A nanobody against a bacterial four helix bundle protein

The starting design is a nanobody (VHH) that lies across the helices of a bacterial four helix bundle protein, using all three CDRs and a little framework. All structures and binding effects here are computed predictions, not laboratory measurements.

Target: MNDLKDRTKKFALDVIRLCAQFPKSPEFQIITRQLMRSATSVAANYRAACRGKSKADFISKLSTVEEEADESLLWLEMLIELSQKAIPELRRLENEAQQLVAIMVSSKKTARGGDKGRP

Starting design: QVQLQESGGGLVQPGGSLRLSCAASGFTLRDYFMSWVRQAPGEGREWVSSISSGRIYTWYADSVKGRFTIARDNVKNTLYLLMDSLKSDDTAVYYCAKLTLDYEAGIGFYWGQGTQVTVSS

The two are predicted to dock like this:
Amino acid sequence: MNDLKDRTKKFALDVIRLCAQFPKSPEFQIITRQLMRSATSVAANYRAACRGKSKADFISKLSTVEEEADESLLWLEMLIELSQKAIPELRRLENEAQQLVAIMVSSKKTARGGDKGRP
Amino acid sequence: QVQLQESGGGLVQPGGSLRLSCAASGFTLRDYFMSWVRQAPGEGREWVSSISSGRIYTWYADSVKGRFTIARDNVKNTLYLLMDSLKSDDTAVYYCAKLTLDYEAGIGFYWGQGTQVTVSS
């Protein structure tokens, strides 16, 4: 529950499952392909951030996670706009992407200001 | 020392209201991403609501949207969860959670002890 590695992996998997539910028309195919790439990159880059040993490397990798989460948010917003019906899972994942962005912003601030190692 | 003390839980009838409080000490609550999470008996933990650092963004699980409100009082350094129109499915231990950073473990959350909410028919 408290492990963001699990949370970002779940986000990526839930996105993949969601993307399978859209029509195979060109506009959905392009967006879902991009969304799956960015969402899986969130998980992969967060895992990479956890392997870093320097503060600078950690912050740099969190910036990448933030960018991929924000890109995922864009694709999710586009799917919301293109969908003709409400899809609760789509809204849930949009909320999750927004939270992941906010978490990265907050964590980078803490890493820069919290050199004392305090939680 | 970081501490989170949840309070305000109790027994309430369906349709009732409660206000949960999470008093924070050892840190400035406004500076952190904060969440409410709940755990019903025999179930995993379920995310309920989050509020961003600063003051602008809030998020809610679909199951509570329109009924619950997350709020922060920066003067009292206290996080709130205002719960209206309570249902039996809301019965759970409610925890507030503070974003933490550990260079070895990565990003995590520090949890309070929890407060029990029981909605009985």

Numbering is sequential along each chain, with no antibody scheme. On one side, binder F33 rests on target Q99, A102 and I103, while binder W47, S50 and W59 gather around the same glutamine. On the other, CDR3 lays L101 and Y103 against target F58 and sets I107 among target L4, Y46, L62, I103, M104 and S107. Each design edits the reference, meaning the best binder so far, beginning with this one.

There is reason to expect that F33→T with Y103→D makes binding much weaker. No reliable pose emerges. The edits remove the rings that cover target Q99, A102 and I103 on one side and K55 and F58 on the other. Short polar side chains probably cannot replace that surface, though either loss could be responsible.

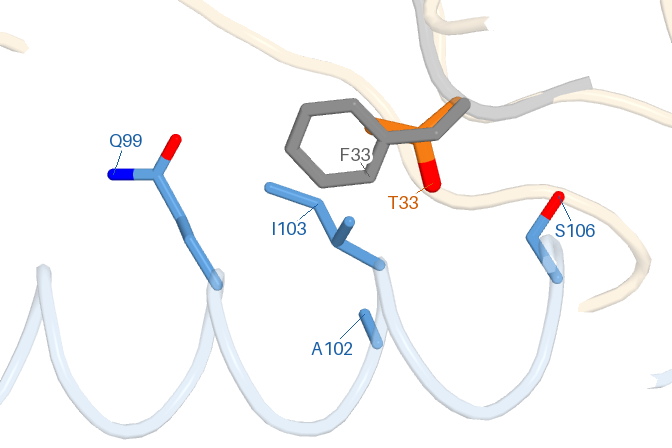
F33→T overlaid on the earlier pose, with the old side chain gray, the new one orange and target Q99, A102, I103 and S106 blue. Here and below, any dashes link polar atoms that lie close in one sampled model; the text follows the consensus of the predictions, so the two can differ.

The form with K98→N and G108→A is predicted to perform far worse than the reference. Neither original residue holds a steady target contact, so contacts do not explain why the placement becomes uncertain. The shape of CDR3 may depend on one of them.

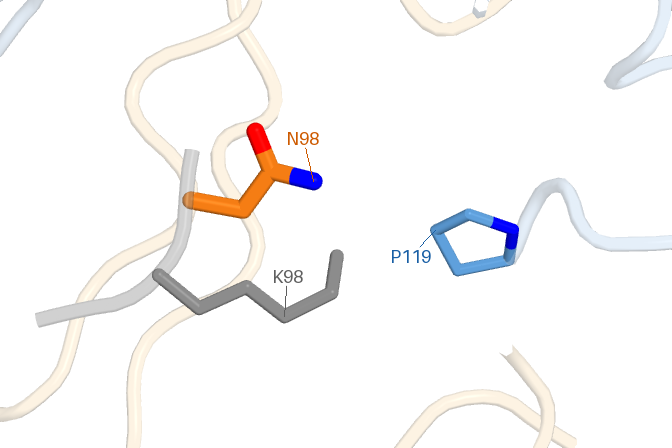
K98→N, shown with target P119.

Following F33→S and G108→R, the binder is expected to bind much more weakly. It has no convincing position on the target. Serine offers little to replace the phenyl ring against target A102 and I103, and arginine puts bulk and charge where the loop had a flexible glycine. Either could upset the fit.

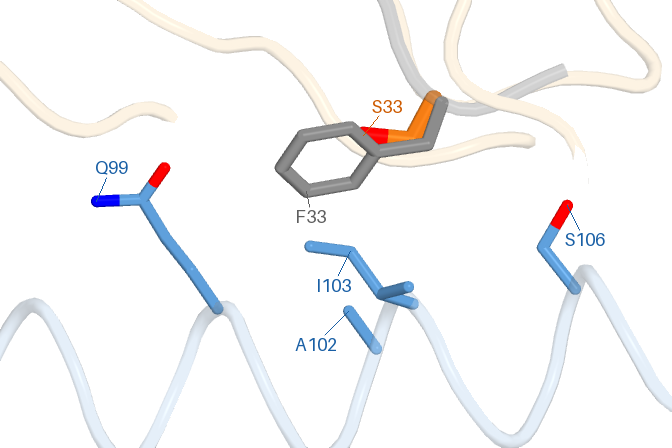
F33→S overlaid on the earlier pose, with target Q99, A102, I103 and S106.

With L101→V and I107→G, the modelled grip loosens sharply. Valine shortens a side chain lying on target F58, T110 and A111, while glycine removes the one filling the largely hydrophobic pocket around target Y46, L62 and M104. The emptied pocket seems the likelier cause, but there is no dependable pose to inspect.

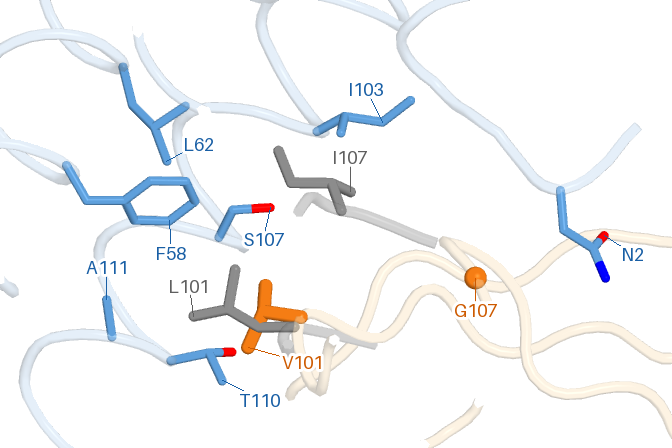
I107→G and L101→V overlaid on the earlier pose, with target F58, L62, I103 and T110.

Under I107→F and F109→H, predicted affinity goes down steeply, and the binder cannot be placed with confidence. A rigid phenyl ring may fit poorly where branched isoleucine sits, even though both are hydrophobic. Binder F109 only grazes target R7 and I103, but its replacement could matter too.

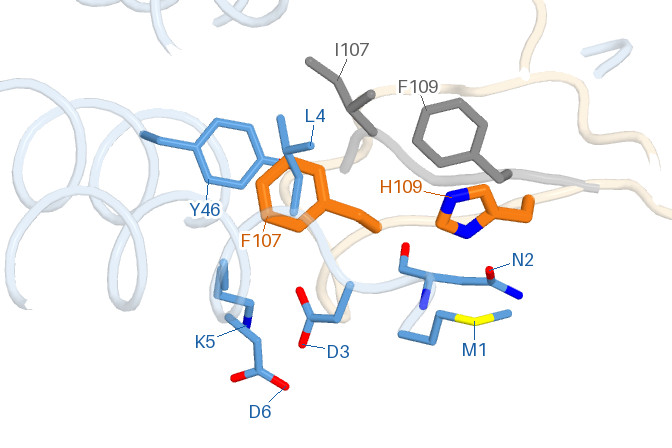
I107→F and F109→H overlaid on the earlier pose, with target M1 through D6 and Y46.

We can expect L101→V with E104→F to make binding stronger. Valine keeps target F58 and T110 and trades A111 for S107. The glutamate only brushed target C50, whereas phenylalanine lies against target R118, and aromatic faces generally pair well with arginine. The gain could come from either edit, and both carry forward into the new reference.

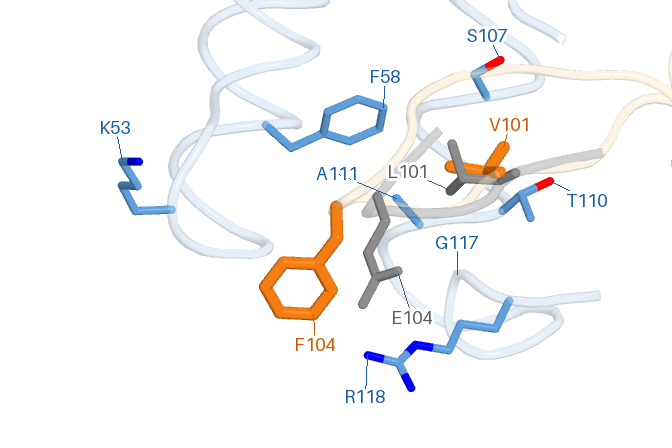
L101→V and E104→F, with target F58, S107, T110 and R118.

The form with S53→P and I107→V performs far worse than the reference in the prediction. Proline, like serine, merely skims target S106. Valine keeps target L4 and Y46, including the backbone hydrogen bond to the latter, but no longer reaches L62, I103, M104 or S107. This suggests that isoleucine's extra carbon matters for filling the pocket, although proline may also strain CDR2.

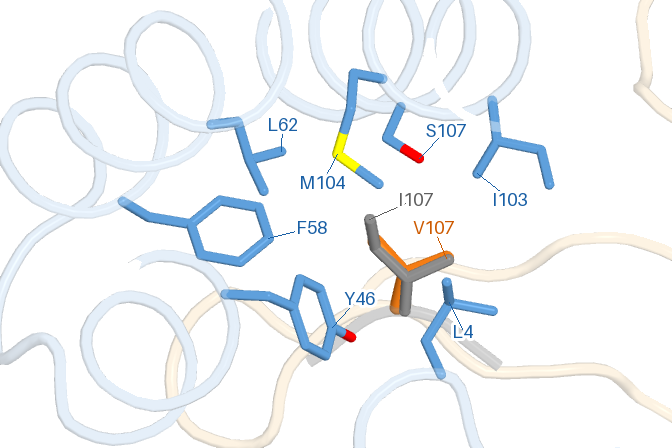
I107→V among target L4, Y46, L62, I103, M104 and S107.

Following D31→N and W59→Q, the binder is predicted to bind more weakly. The asparagine gains a hydrogen bond to target D115, and the glutamine exchanges tryptophan's bond to target Q98 for one to the N95 backbone. But it leaves target A102, and binder F33 and S50 both lose target Q99. The new polar contacts apparently do not repay that disruption.

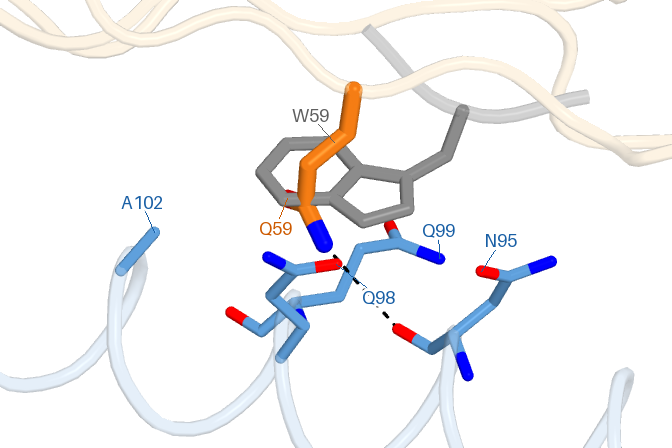
W59→Q beside target N95, Q98, Q99 and A102.

With W59→Y and A105→R, the computed grip loosens greatly. Tyrosine retains target A102 but gives up Q98 and Q99, and binder F33 and S50 again let go of target Q99. Arginine finds no lasting partner where alanine grazed target C50. A smaller aromatic seems a poor substitute for the broad indole, though the added charge may contribute.

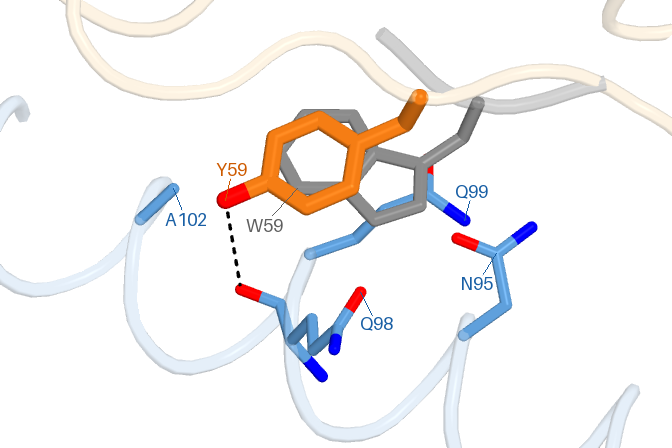
W59→Y beside target N95, Q98, Q99 and A102.

Under D31→G and S50→Y, predicted affinity goes down. Glycine gives up only a glancing touch on target S106. Tyrosine replaces serine's hydrogen bond to target Q99 with packing against Q99 and A102. Binder F33 shifts from target Q99 to S106 and binder F109 gains target I103, but binder W59 loses target Q98 and Q99. The large ring probably crowds its neighbours.

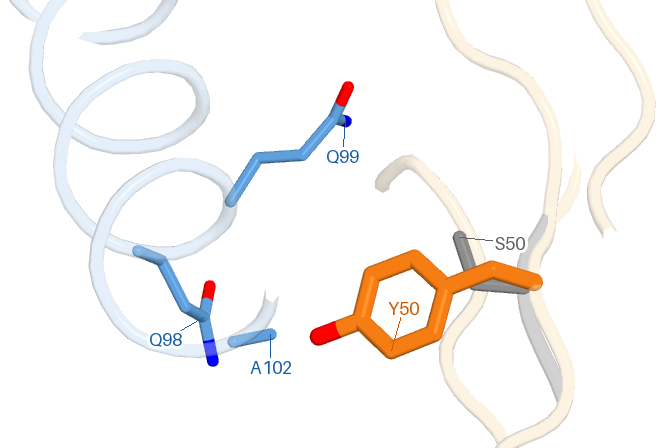
S50→Y, with the old binder overlaid on the new pose, beside target Q98, Q99 and A102.

There is reason to expect that L99→F with F104→Y makes binding much weaker. At binder position 99, phenylalanine keeps target I103 but loses S106. At 104, tyrosine leaves target R118 and only skims C50 and G52. Both edits look conservative, yet each sheds packing, which may account for the drop.

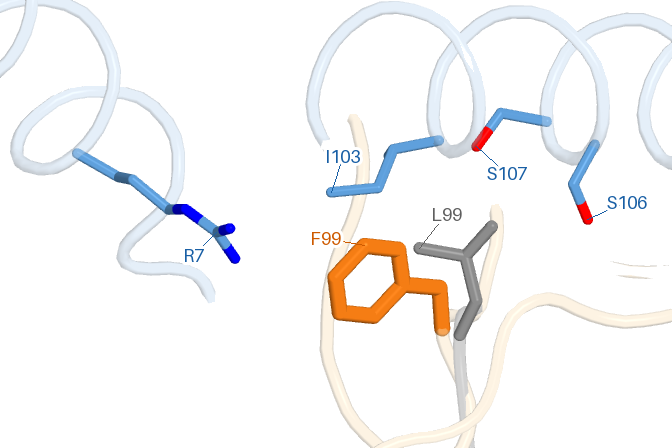
L99→F, with target R7, I103, S106 and S107.

The form with V101→N and F104→D is predicted to fare far worse than the reference, and it yields no trustworthy pose. Polar groups replace the side chains resting on target F58 and R118. Aspartate could in principle pair with that arginine, but nothing here suggests it makes up for the lost nonpolar surface.

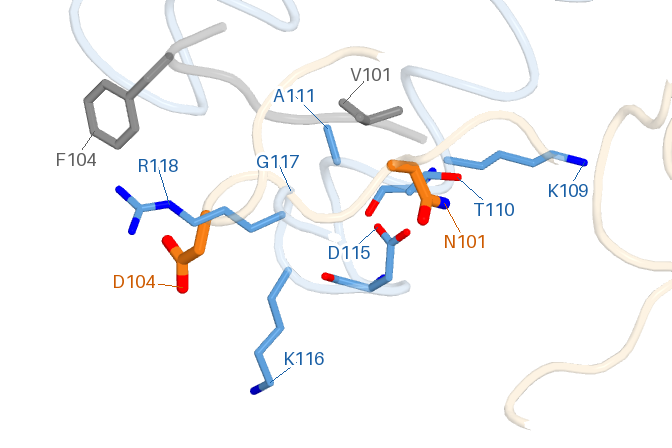
V101→N and F104→D overlaid on the earlier pose, with target T110, A111, D115 and R118.

Following T100→V and V101→G, the binder is expected to bind about as strongly as before. Binder position 100 has no steady contact either way, and glycine retains just a trace of contact with target T110. Binder I107 picks up target F58 while losing I103 and M104, and binder L99 loses target S106. Repacking may compensate for the missing valine. The reference stays unchanged.

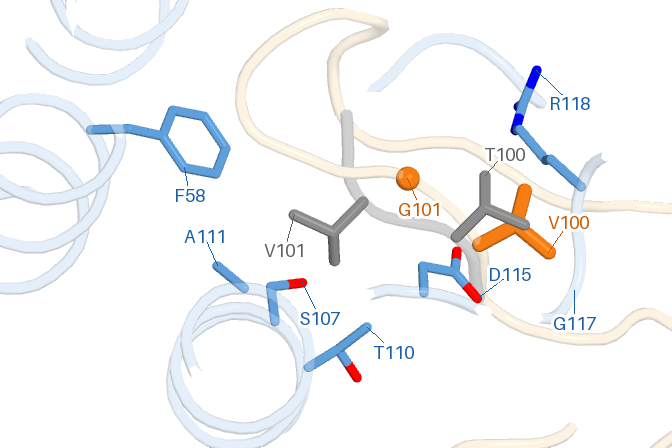
V101→G and T100→V, with target F58, S107, T110 and A111.

With V101→L and D102→M, the modelled grip loosens sharply, leaving the placement uncertain. Leucine sat against target F58 in the starting design, so suspicion leans toward methionine. Binder D102 only lightly touches target F58 and R118 in the reference, but its negative charge may be useful near that arginine.

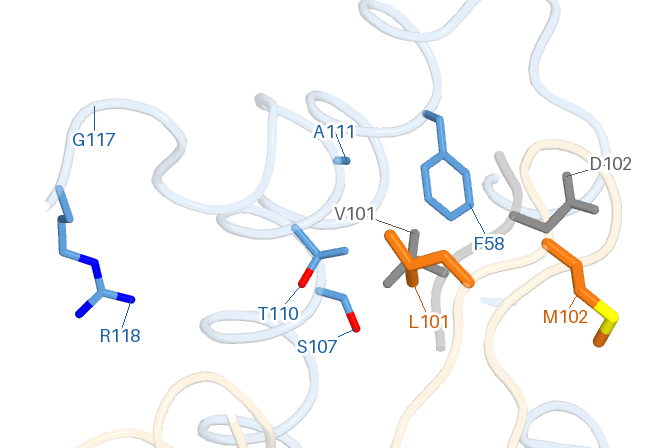
V101→L and D102→M, with target F58, S107, T110 and R118.

Under S53→A and I56→G, predicted affinity goes up. Serine only brushed target S106, and neither the isoleucine nor the new residues hold a steady contact, so direct contacts do not explain the gain. Smaller residues might let CDR2 settle more comfortably. Both edits carry forward, and this design becomes the reference.

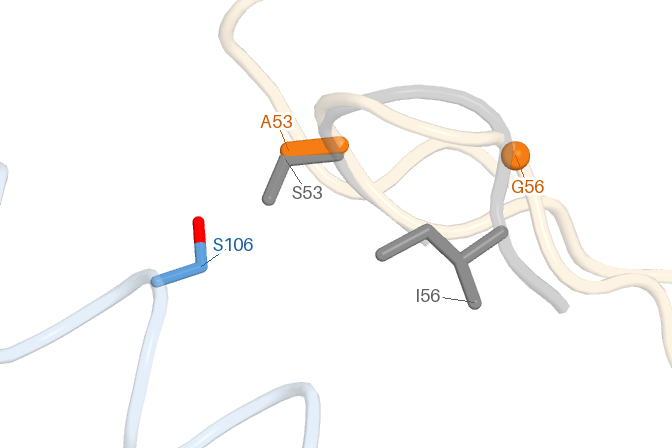
S53→A and I56→G, shown with target S106.

We can expect F33→H with G106→D to make binding much weaker. No reliable pose is found. Histidine keeps a ring, but a smaller, more polar one that may suit target A102 and I103 poorly. Aspartate adds bulk and charge where glycine passes close to target Y46, C50 and F58, an equally plausible problem.

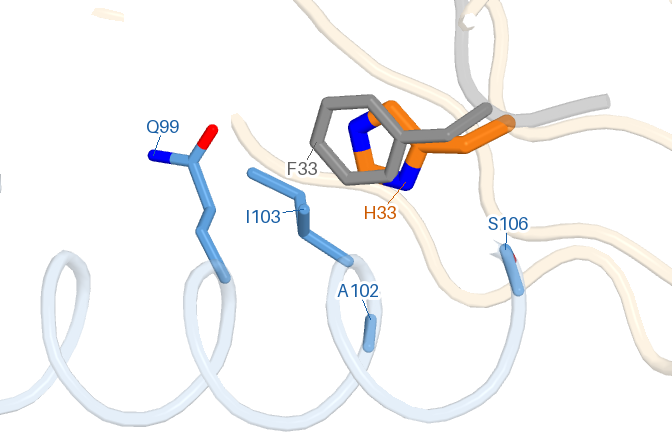
F33→H beside target Q99, A102, I103 and S106.

The form with F33→R and V101→I is computed to perform far worse than the reference, with no clear placement on the target. Isoleucine adds only a carbon beside target F58, while arginine brings a flexible, charged chain to the nonpolar patch at target A102 and I103. The arginine is the stronger suspect, given the other replacements of binder F33.

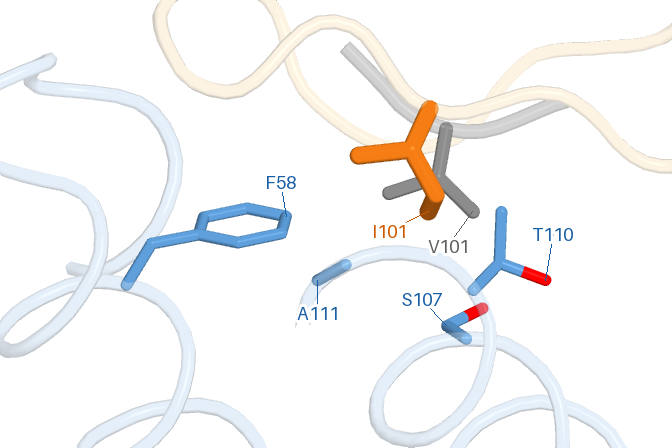
V101→I beside target F58, S107, T110 and A111.

Following Y32→K and V101→W, the binder is predicted to bind much more weakly. Lysine loses tyrosine's hydrogen bond and packing with target D115, despite its complementary charge. Tryptophan keeps target F58 and reaches A111, but leaves S107 and T110. Binder Y103 also comes off target F58, perhaps displaced by the indole.

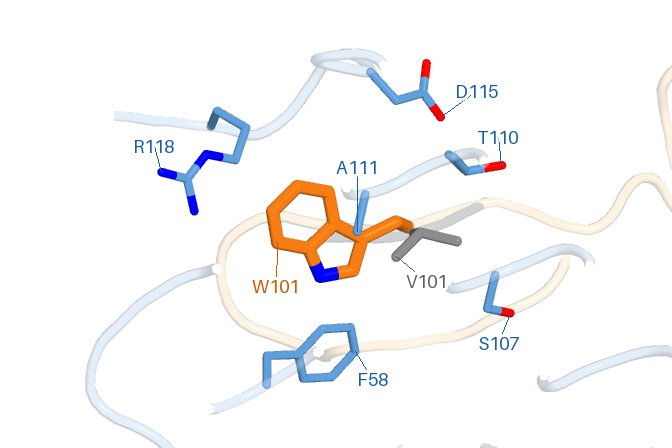
V101→W, with target F58, S107, T110 and A111.

With S50→T and S52→T, the predicted grip loosens. Binder T50 keeps the hydrogen bond to target Q99, binder W47 adds its own, and position 52 remains peripheral. However, binder F33 slides from target Q99 to S106, and binder W59 gains target A102 while losing N95 and its bond to Q98. Even added methyl groups seem enough to disturb this cluster.

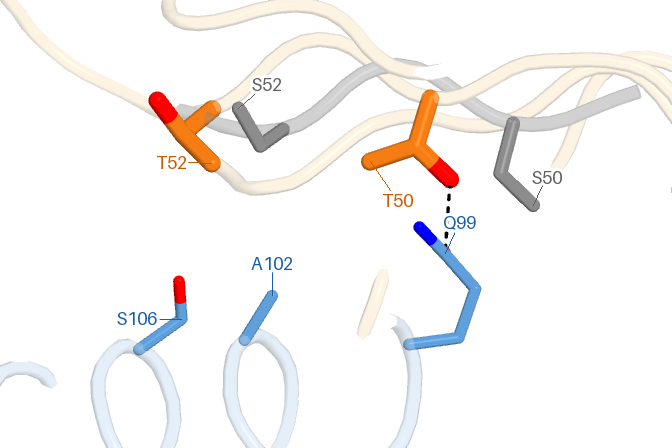
S50→T and S52→T, with target Q99, A102 and S106.

The best design overall carries S53→A, I56→G, L101→V and E104→F. It is predicted to bind far better than the start, with a confidently modelled interface.

Final design: QVQLQESGGGLVQPGGSLRLSCAASGFTLRDYFMSWVRQAPGEGREWVSSISAGRGYTWYADSVKGRFTIARDNVKNTLYLLMDSLKSDDTAVYYCAKLTVDYFAGIGFYWGQGTQVTVSS

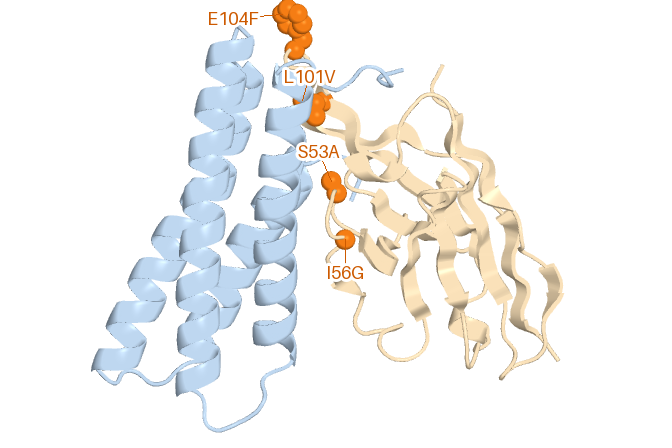
The final complex, with the target pale blue, the binder pale orange and side chains that differ from the start as orange spheres.

The predictions favor a binder that covers the target helix around Q99, A102 and I103 with aromatic rings: F33, W47 and W59, with a small S50 supplying a hydrogen bond among them. In CDR3 they favor isoleucine at 107 for the pocket lined by target L4, Y46, L62 and M104, leucine at 99 against target I103 and S106, and Y103 with a compact V101 against target F58. Toward the target's C-terminal loop, the final model pairs binder Y32 and K98 with target D115, and binder D102 with target R118, through hydrogen bonding and salt bridges. Phenylalanine at binder 104 and small residues at 53 and 56 accompany the gains, although none is a steady contact in that model.

The predictions disfavor polar or charged replacements for binder F33, smaller side chains at 59, extra bulk at 50, and either shrinking or enlarging I107. Because the edits come in pairs, these preferences remain inferences, firmest where different replacements agree. Across the series, a new contact tends to be a poor trade when it pulls neighbouring aromatic rings off their places on the target.